# Fitting a minibinder to adenosylcobinamide kinase

A lysine just beyond a glycine-rich loop was the landmark of this site on adenosylcobinamide kinase from Bacillales, an enzyme of vitamin B12 biosynthesis. Facing it was a helical minibinder of 93 residues.

Target sequence: MANGQLIFVSGGVRSGKSAWAERRIRESAGSRKVYLASGQAHDPEMVKRINRHQEDRDGQGWVTIEQPLHLEKALPYIERGDAVLWDCATTWLANELYEGWENGAPCADQPGCMETKWAALQNTIQNLQSRTKLLVIVSNEVLDDFIRDETYQRWLGRIHCWIASQAGEAYEMENGMAQKRK

Starting binder: NPDVESDKNFLFDRIIRNLYLAIKEYRKRASNEEAVKLMLEMYAAARKAVETGDEKYLNKILRLLAENGLAKRELVRRLREFFEAVKEVKRSQ

A model of the two together, with the target as the first chain:
């Protein structure tokens, strides 16, 4: 198995985690750089626009893929040997847990729903690892601003533990400084 | 700057999650159609608030919450804090 590296990096707002992750991708010489974004899933008008392949806008050599839901749908746009930055696991979780909110039936409230999405995420990450030279996964430190969402907290902890177990390296960012945890 | 967009998306998600919890409470006494309509209005304002950093969009969210009996002190405090963080992220550009 030609193994890509998996690096997991987490930190708070303005910790420098995304810039650090981008730098690690740039250091993967010879690889196409892919920015895989999970942002902005909860706009019903925007749901129809997911899976968009976007060209490099400023000549920095990045391919941007916006995939707020159903991350596996980005796989066809990932080429073997790519260096992929996935930003970010916390946004992905929020997007998937609250899918269906407009019908009063978010995934978080439906038995078995999130377990299915979790299995799909695990499979997607494993496929990314097998295709890419480097996969960097960014996530956020969750502050105490949402303590009452126990479901989100349980899933976030489960996801972070699993990603860290799969990663060859794991870092925690604070004030622009990376602290290696694995 | 990848941190600016990533941080904005995270803060947007924090705002939206708090609004969803308010809507979940609202559904106990309002129809599903009323709850969805209110959430869609607040969602649109939250997107504008994060994209622009303009306080008028936060104020729209707070007004919608107040008009519907959802403007609890703790919720309002959290929304103001997230919006202050949005402004901080934009100033770092």
């Amino acid at each position: 198995m030609a193994n890509g590296q998996l690096i997991f990096v987490s930190g708070g707002v303005r910790s420098g985690k995304s810039a650090w992750a981008e730098r690690r991708i740039r250091e993967s010489a010879g690889s196409r750089k892919v920015y895989l974004a999970s942002g902005q899933a909860h706009d019903p008008e925007m749901v129809k626009r997911i899976n968009r392949h976007q060209e490099d806008r400023d000549g920095q050599g990045w391919v941007t893929i916006e995939q707020p839901l159903h991350l596996e749908k980005a796989l066809p746009y990932i080429e073997r040997g790519d260096a992929v930055l996935w930003d970010c696991a916390t946004t992905w979780l929020a997007n998937e847990l609250y899918e269906g909110w407009e019908n009063g039936a978010p995934c978080a409230d439906q038995p078995g729903c999130m377990e299915t999405k979790w299995a799909a995420l695990q499979n997607t990450i494993q496929n990314l690892q097998s295709r890419t030279k480097l996969l960097v996964i960014v996530s956020n430190e969750v502050l105490d601003d949402f303590i009452r969402d126990e479901t989100y907290q349980r899933w976030l902890g489960r996801i972070h533990c699993w990603i860290a177990s799969q990663a060859g390296e794991a870092y925690e960012m604070e004030n622009g400084m990376a602290q290696k945890r694995k | 700057n990848p941190d600016v967009e990533s941080d904005k998306n995270f803060l947007f998600d924090r705002i939206i999650r708090n609004l969803y919890l308010a809507i979940k409470e609202y559904r106990k006494r309002a129809s599903n159609e009323e709850a969805v309509k209110l959430m869609l209005e607040m969602y649109a304002a939250a997107r504008k608030a994060v994209e622009t950093g303009d306080e008028k969009y936060l104020n729209k969210i707070l007004r919608l919450l107040a008009e519907n009996g959802l403007a609890k002190r703790e919720l309002v405090r959290r929304l103001r804090e997230f919006f202050e963080a949005v402004k901080e992220v934009k100033r770092s550009q």

Every structure and outcome here came from computation, and no affinity was measured. Each step made one or more substitutions in the incumbent, the best binder so far.

## Around the glycine-rich loop

Step 1 put proline in place of the binder's Phe10, which rested against the target's Val13, Thr90 and Asn140. Predicted affinity fell far below that of the incumbent, the starting design, and no reliable binding pose emerged. Proline probably both stripped away nonpolar contact and disrupted the binder's first helix.

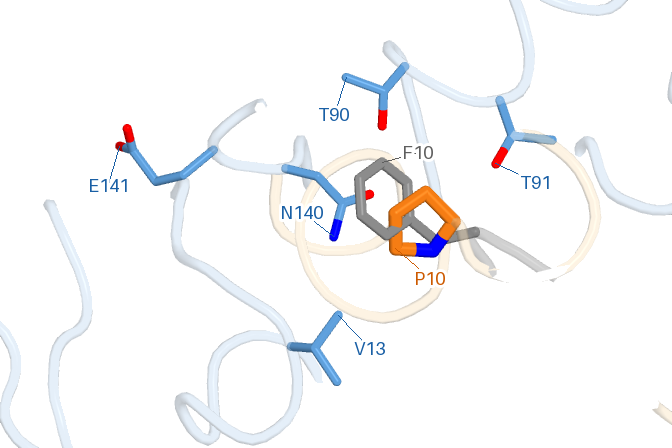
Proline (orange) in place of Phe10 (gray), overlaid on the earlier pose, with target residues including Val13, Thr90 and Asn140 in blue. Dashes in these pictures mark polar contacts in a single prediction; a bond that most other predictions lack is treated as absent in the text.

Step 2 put methionine in place of Asp7, which touched the target's Val13, hydrogen-bonded to its Arg14 backbone and formed a salt bridge with the landmark Lys17. This was likely a far poorer binder than the incumbent, and it could not be placed with confidence. A neutral methionine presumably could not stand in for the carboxylate.

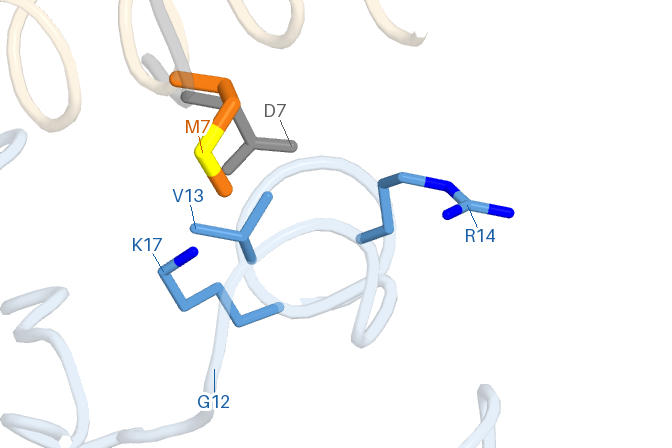
Methionine in place of Asp7, overlaid on the earlier pose near the target's Val13, Arg14 and Lys17.

Step 3 tried aspartate in place of Pro2, which lay against the target's Ser18, Ala19 and Glu22. All told, the variant was predicted to bind far more weakly. Its pose was uncertain, but a negative charge beside Glu22 may have been repelled.

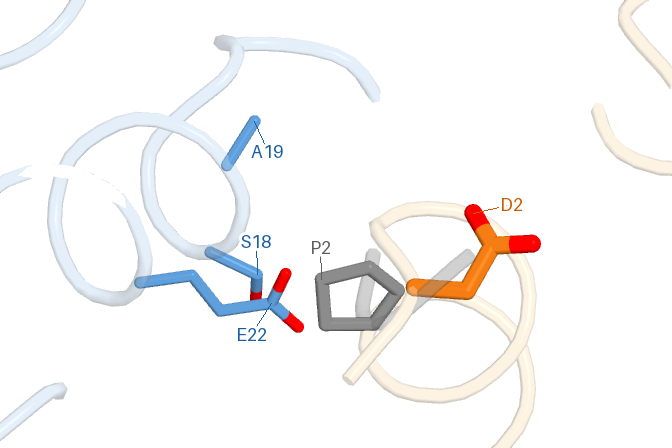
Aspartate in place of Pro2, with the target's Ser18, Ala19 and Glu22.

## Along the binder's first helix

Step 4 combined tyrosine in place of Arg17, methionine in place of Asn18 and aspartate in place of Lys24. The arginine touched the target's Tyr98 and Tyr152 and paired with its Asp149, the asparagine grazed its Phe146, and the lysine paired with its Asp109. Against the incumbent, the variant was expected to bind much more weakly, and it had no dependable pose. Lost salt bridges were a plausible cause, though no substitution could be blamed individually.

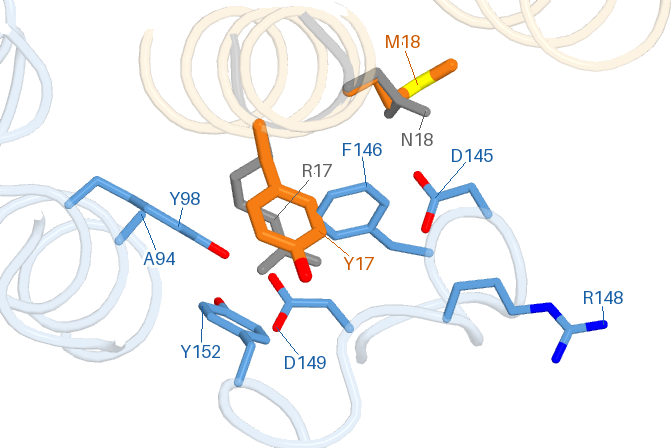
Tyrosine in place of Arg17 and methionine in place of Asn18, overlaid on the earlier pose near the target's Tyr98, Phe146, Asp149 and Tyr152.

Step 5 put leucine in place of the binder's Arg14, which touched and hydrogen-bonded to the target's Tyr152. Carrying it, the binder formed a far stronger predicted interaction and became the incumbent. Leu14 settled against the target's Phe146 and Ile147, and the binder's Asn18 gained a hydrogen bond to the Phe146 backbone. That greasy patch probably suited leucine better than a charged side chain.

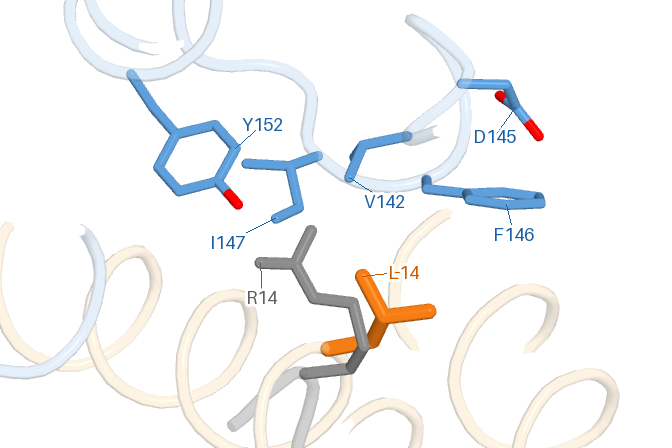
Leucine in place of Arg14, with the target's Phe146, Ile147 and Tyr152.

Step 6 brought isoleucine in place of Asp3, glutamate in place of Tyr20 and tryptophan in place of Glu88. Asp3 hydrogen-bonded to the target's backbone from Lys17 to Ala19, Tyr20 leaned on its Tyr98 and Trp101, and Glu88 paired with its Arg14. The model suggested that the combination severely hindered recognition, leaving no trustworthy pose. Any of these polar or aromatic losses could have contributed.

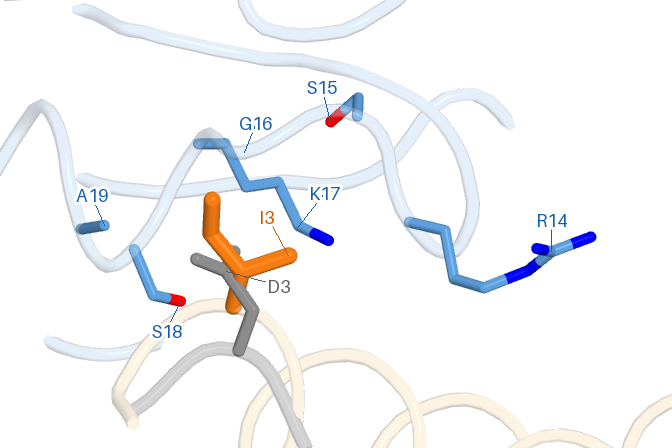
Isoleucine in place of Asp3, overlaid on the earlier pose near the target's Gly16, Lys17, Ser18 and Ala19.

Step 7 put tyrosine in place of Asn18, the hydrogen-bond partner of the target's Phe146 backbone. Predicted affinity diminished relative to the incumbent. Tyrosine kept that bond and reached the target's Ile147, but the binder's fourth helix lost contacts with the target's Asp145, both a salt bridge and like-charge approaches. These mixed changes did not clearly explain the result.

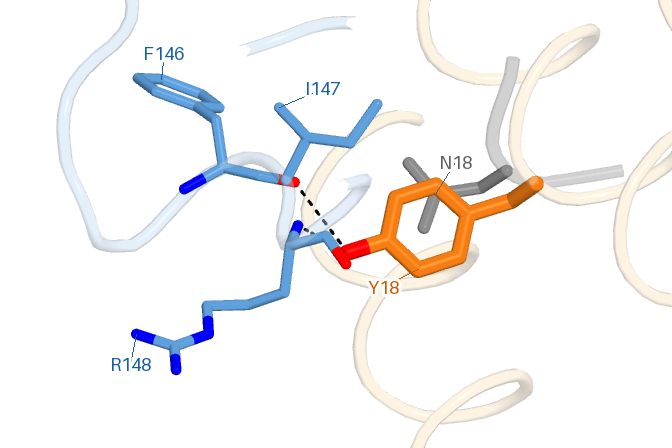
Tyrosine in place of Asn18, with the target's Phe146, Ile147 and Arg148.

Step 8 tried isoleucine in place of Phe10, whose ring now met the target's Val13, Asn140 and Val142. The result was likely a much poorer binder. Ile10 touched the target's Cys88 and Asn140 but neither valine, and the binder's Leu14 and Asn18 lost their hold on the target's Phe146. Nonpolar character alone was apparently insufficient without the ring's reach and shape.

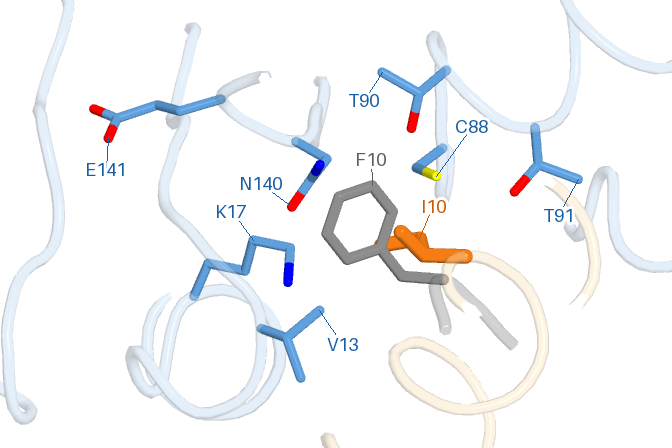
Isoleucine in place of Phe10, with the target's Val13, Cys88 and Asn140.

Step 9 combined leucine in place of Asp7, lysine in place of Leu21 and alanine in place of Arg27. Asp7 held the target's Lys17 and Arg14 backbone, Leu21 touched its Asp149, and Arg27 hydrogen-bonded to its Gly104 backbone. Altogether, computed binding was far weaker, with no convincing pose. Losing Asp7 may have been enough, as in step 2, though the other substitutions could have added to the cost.

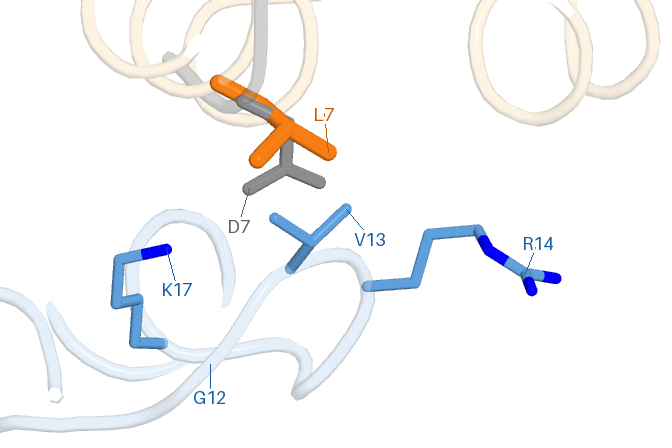
Leucine in place of Asp7, overlaid on the earlier pose near the target's Val13, Arg14 and Lys17.

Step 10 put alanine in place of both Asp3 and Phe10, and isoleucine in place of Phe12. Asp3 gripped the target's backbone around Ser18, Phe10 covered its Val13, Asn140 and Val142, and Phe12 touched its Gln40. Compared with the incumbent, the variant bound far more weakly in the model. Ile12 kept its contact, but Ala3 made no backbone hydrogen bonds, Ala10 only brushed the surface, and the binder's Asp7 lost its salt bridge. The alanines seemed the likelier causes, although neither was tested alone.

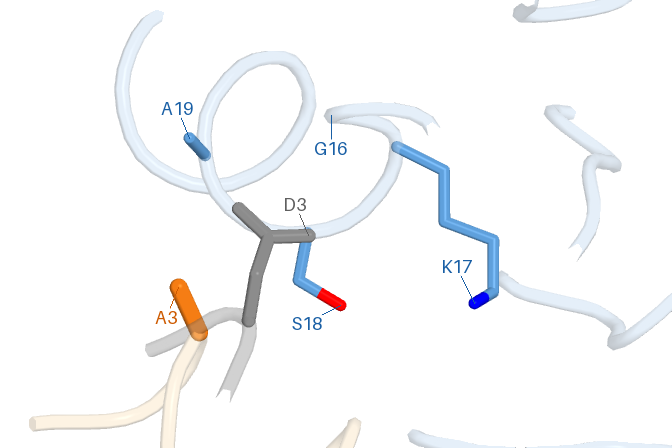
Alanine in place of Asp3, with the target's Gly16, Lys17, Ser18 and Ala19.

## Between the target's His42 and Asp149 loops

Step 11 put arginine in place of Tyr43, which lay on the binder's second helix against the target's His42 and Asp43. The predicted interaction roughly matched that of the incumbent, which was kept. Arg43 hydrogen-bonded to the target's Gln40 while the binder's Phe12 lost contact with it, perhaps an even trade.

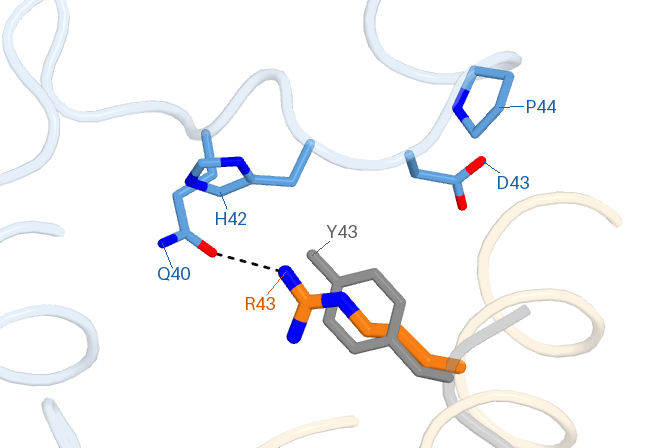
Arginine in place of Tyr43, with the target's Gln40, His42 and Asp43.

Step 12 tried glutamine in place of Leu21, a neighbor of the target's Asp149. The model suggested that this hindered recognition. Gln21 added a hydrogen bond to Asp149, but the binder's Lys24 lost its salt bridge to the target's Asp109, and a hydrogen bond to the target's Gly104 also disappeared. The new bond probably did not repay those losses.

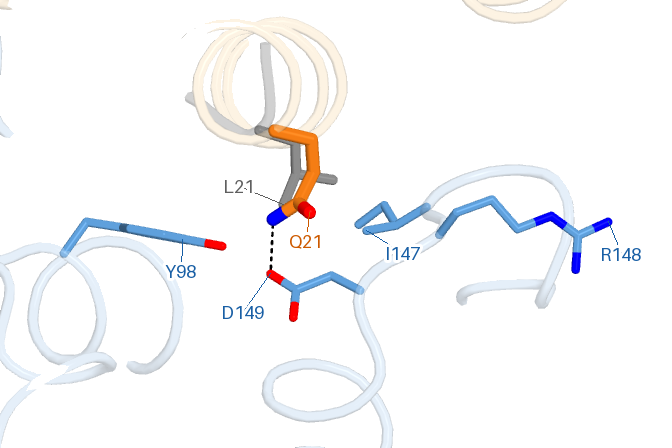
Glutamine in place of Leu21, with the target's Tyr98, Arg148 and Asp149.

Step 13 put serine in place of Phe10, the ring against the target's Val13, Asn140 and Val142. Predicted affinity dropped sharply. Ser10 hydrogen-bonded to Asn140 but no longer met the valines, again suggesting that this position needed a large nonpolar surface.

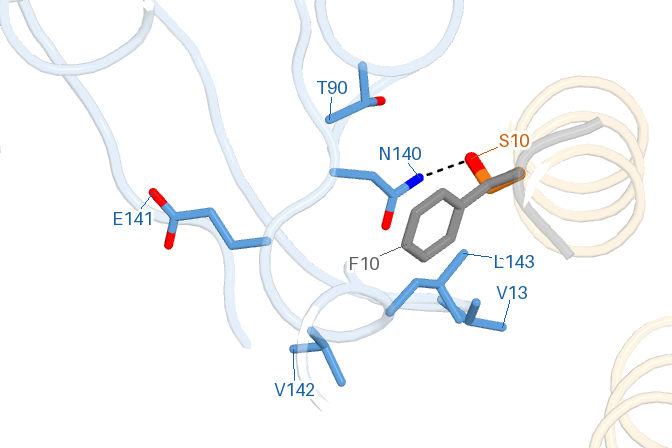
Serine in place of Phe10, with the target's Val13, Asn140 and Val142.

Step 14 combined phenylalanine in place of Ile16, leucine in place of Tyr43 and valine in place of Phe82. Ile16 had no consistent partner, Tyr43 touched the target's His42 and Asp43, and Phe82 met its Phe146. This was likely a better binder, and it became the incumbent. Phe16 nestled among the target's His42, Tyr98 and Trp101, while Leu43 made only glancing contact and Val82 stayed against Phe146. Filling that aromatic cluster was a plausible reason, but the substitutions were not tested separately.

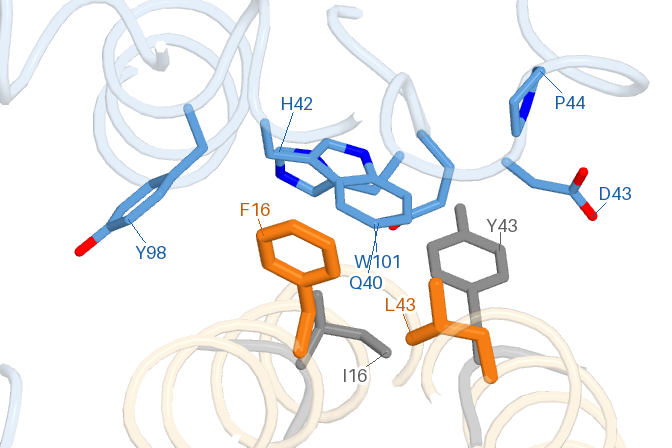
Leucine in place of Tyr43 and phenylalanine in place of Ile16, with the target's His42, Asp43, Tyr98 and Trp101.

Step 15 put isoleucine in place of Arg17, which touched the target's Tyr98, Ile147 and Tyr152 and formed a salt bridge with its Asp149. All told, the variant was predicted to bind more strongly, and it was carried forward. Ile17 fitted against the same residues without the bridge, and the binder's Arg77 regained a salt bridge with the target's Asp145. A compact nonpolar side chain probably suited these largely hydrophobic surroundings. The bulkier tyrosine in step 4 had come with other substitutions, so it offered no clean comparison.

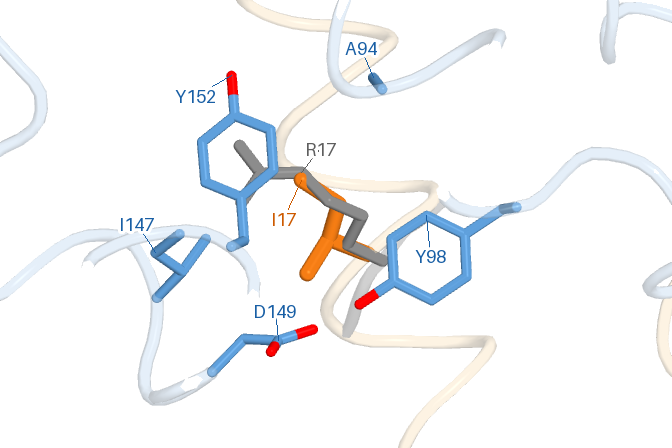
Isoleucine in place of Arg17, with the target's Tyr98, Ile147, Asp149 and Tyr152.

## The whole interface

The best design came from step 15 and carried Leu14, Phe16, Ile17, Leu43 and Val82. It was predicted to bind far better than the start, with a confidently modelled interface.

Final binder: NPDVESDKNFLFDLIFINLYLAIKEYRKRASNEEAVKLMLEMLAAARKAVETGDEKYLNKILRLLAENGLAKRELVRRLREVFEAVKEVKRSQ

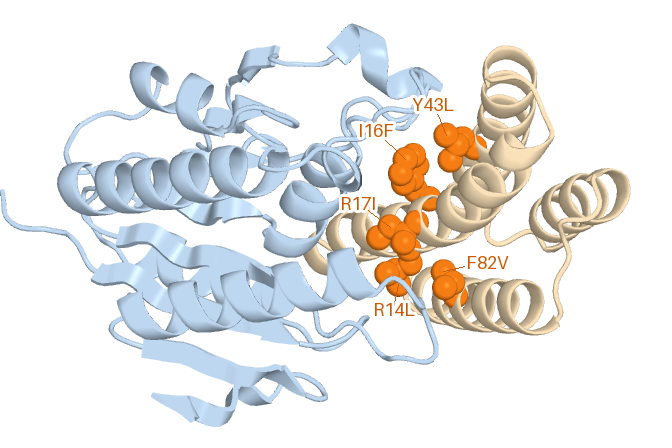
The final complex, with the target in pale blue, the binder in pale orange and side chains that differ from the start as orange spheres.

The predictions favored a binder whose first helix carried most of the interface, beginning with polar anchors. Asp3 accepted hydrogen bonds from the target's backbone, Asp7 paired with the target's Lys17, and proline was preferred to aspartate at position 2. Farther along, they favored nonpolar side chains: Phe10 against the target's Val13 and Val142, Leu14 against its Phe146 and Ile147, and Ile17 beside its Tyr98 and Tyr152. An aromatic residue at binder position 16 had support only as part of a combination, while position 43 appeared tolerant.

The predictions argued against removing the acidic anchors, shrinking Phe10 or putting proline there, and against tyrosine at binder position 18 or glutamine at 21. On this target, an added hydrogen bond did not by itself raise predicted affinity when it came at the cost of a well-placed nonpolar side chain.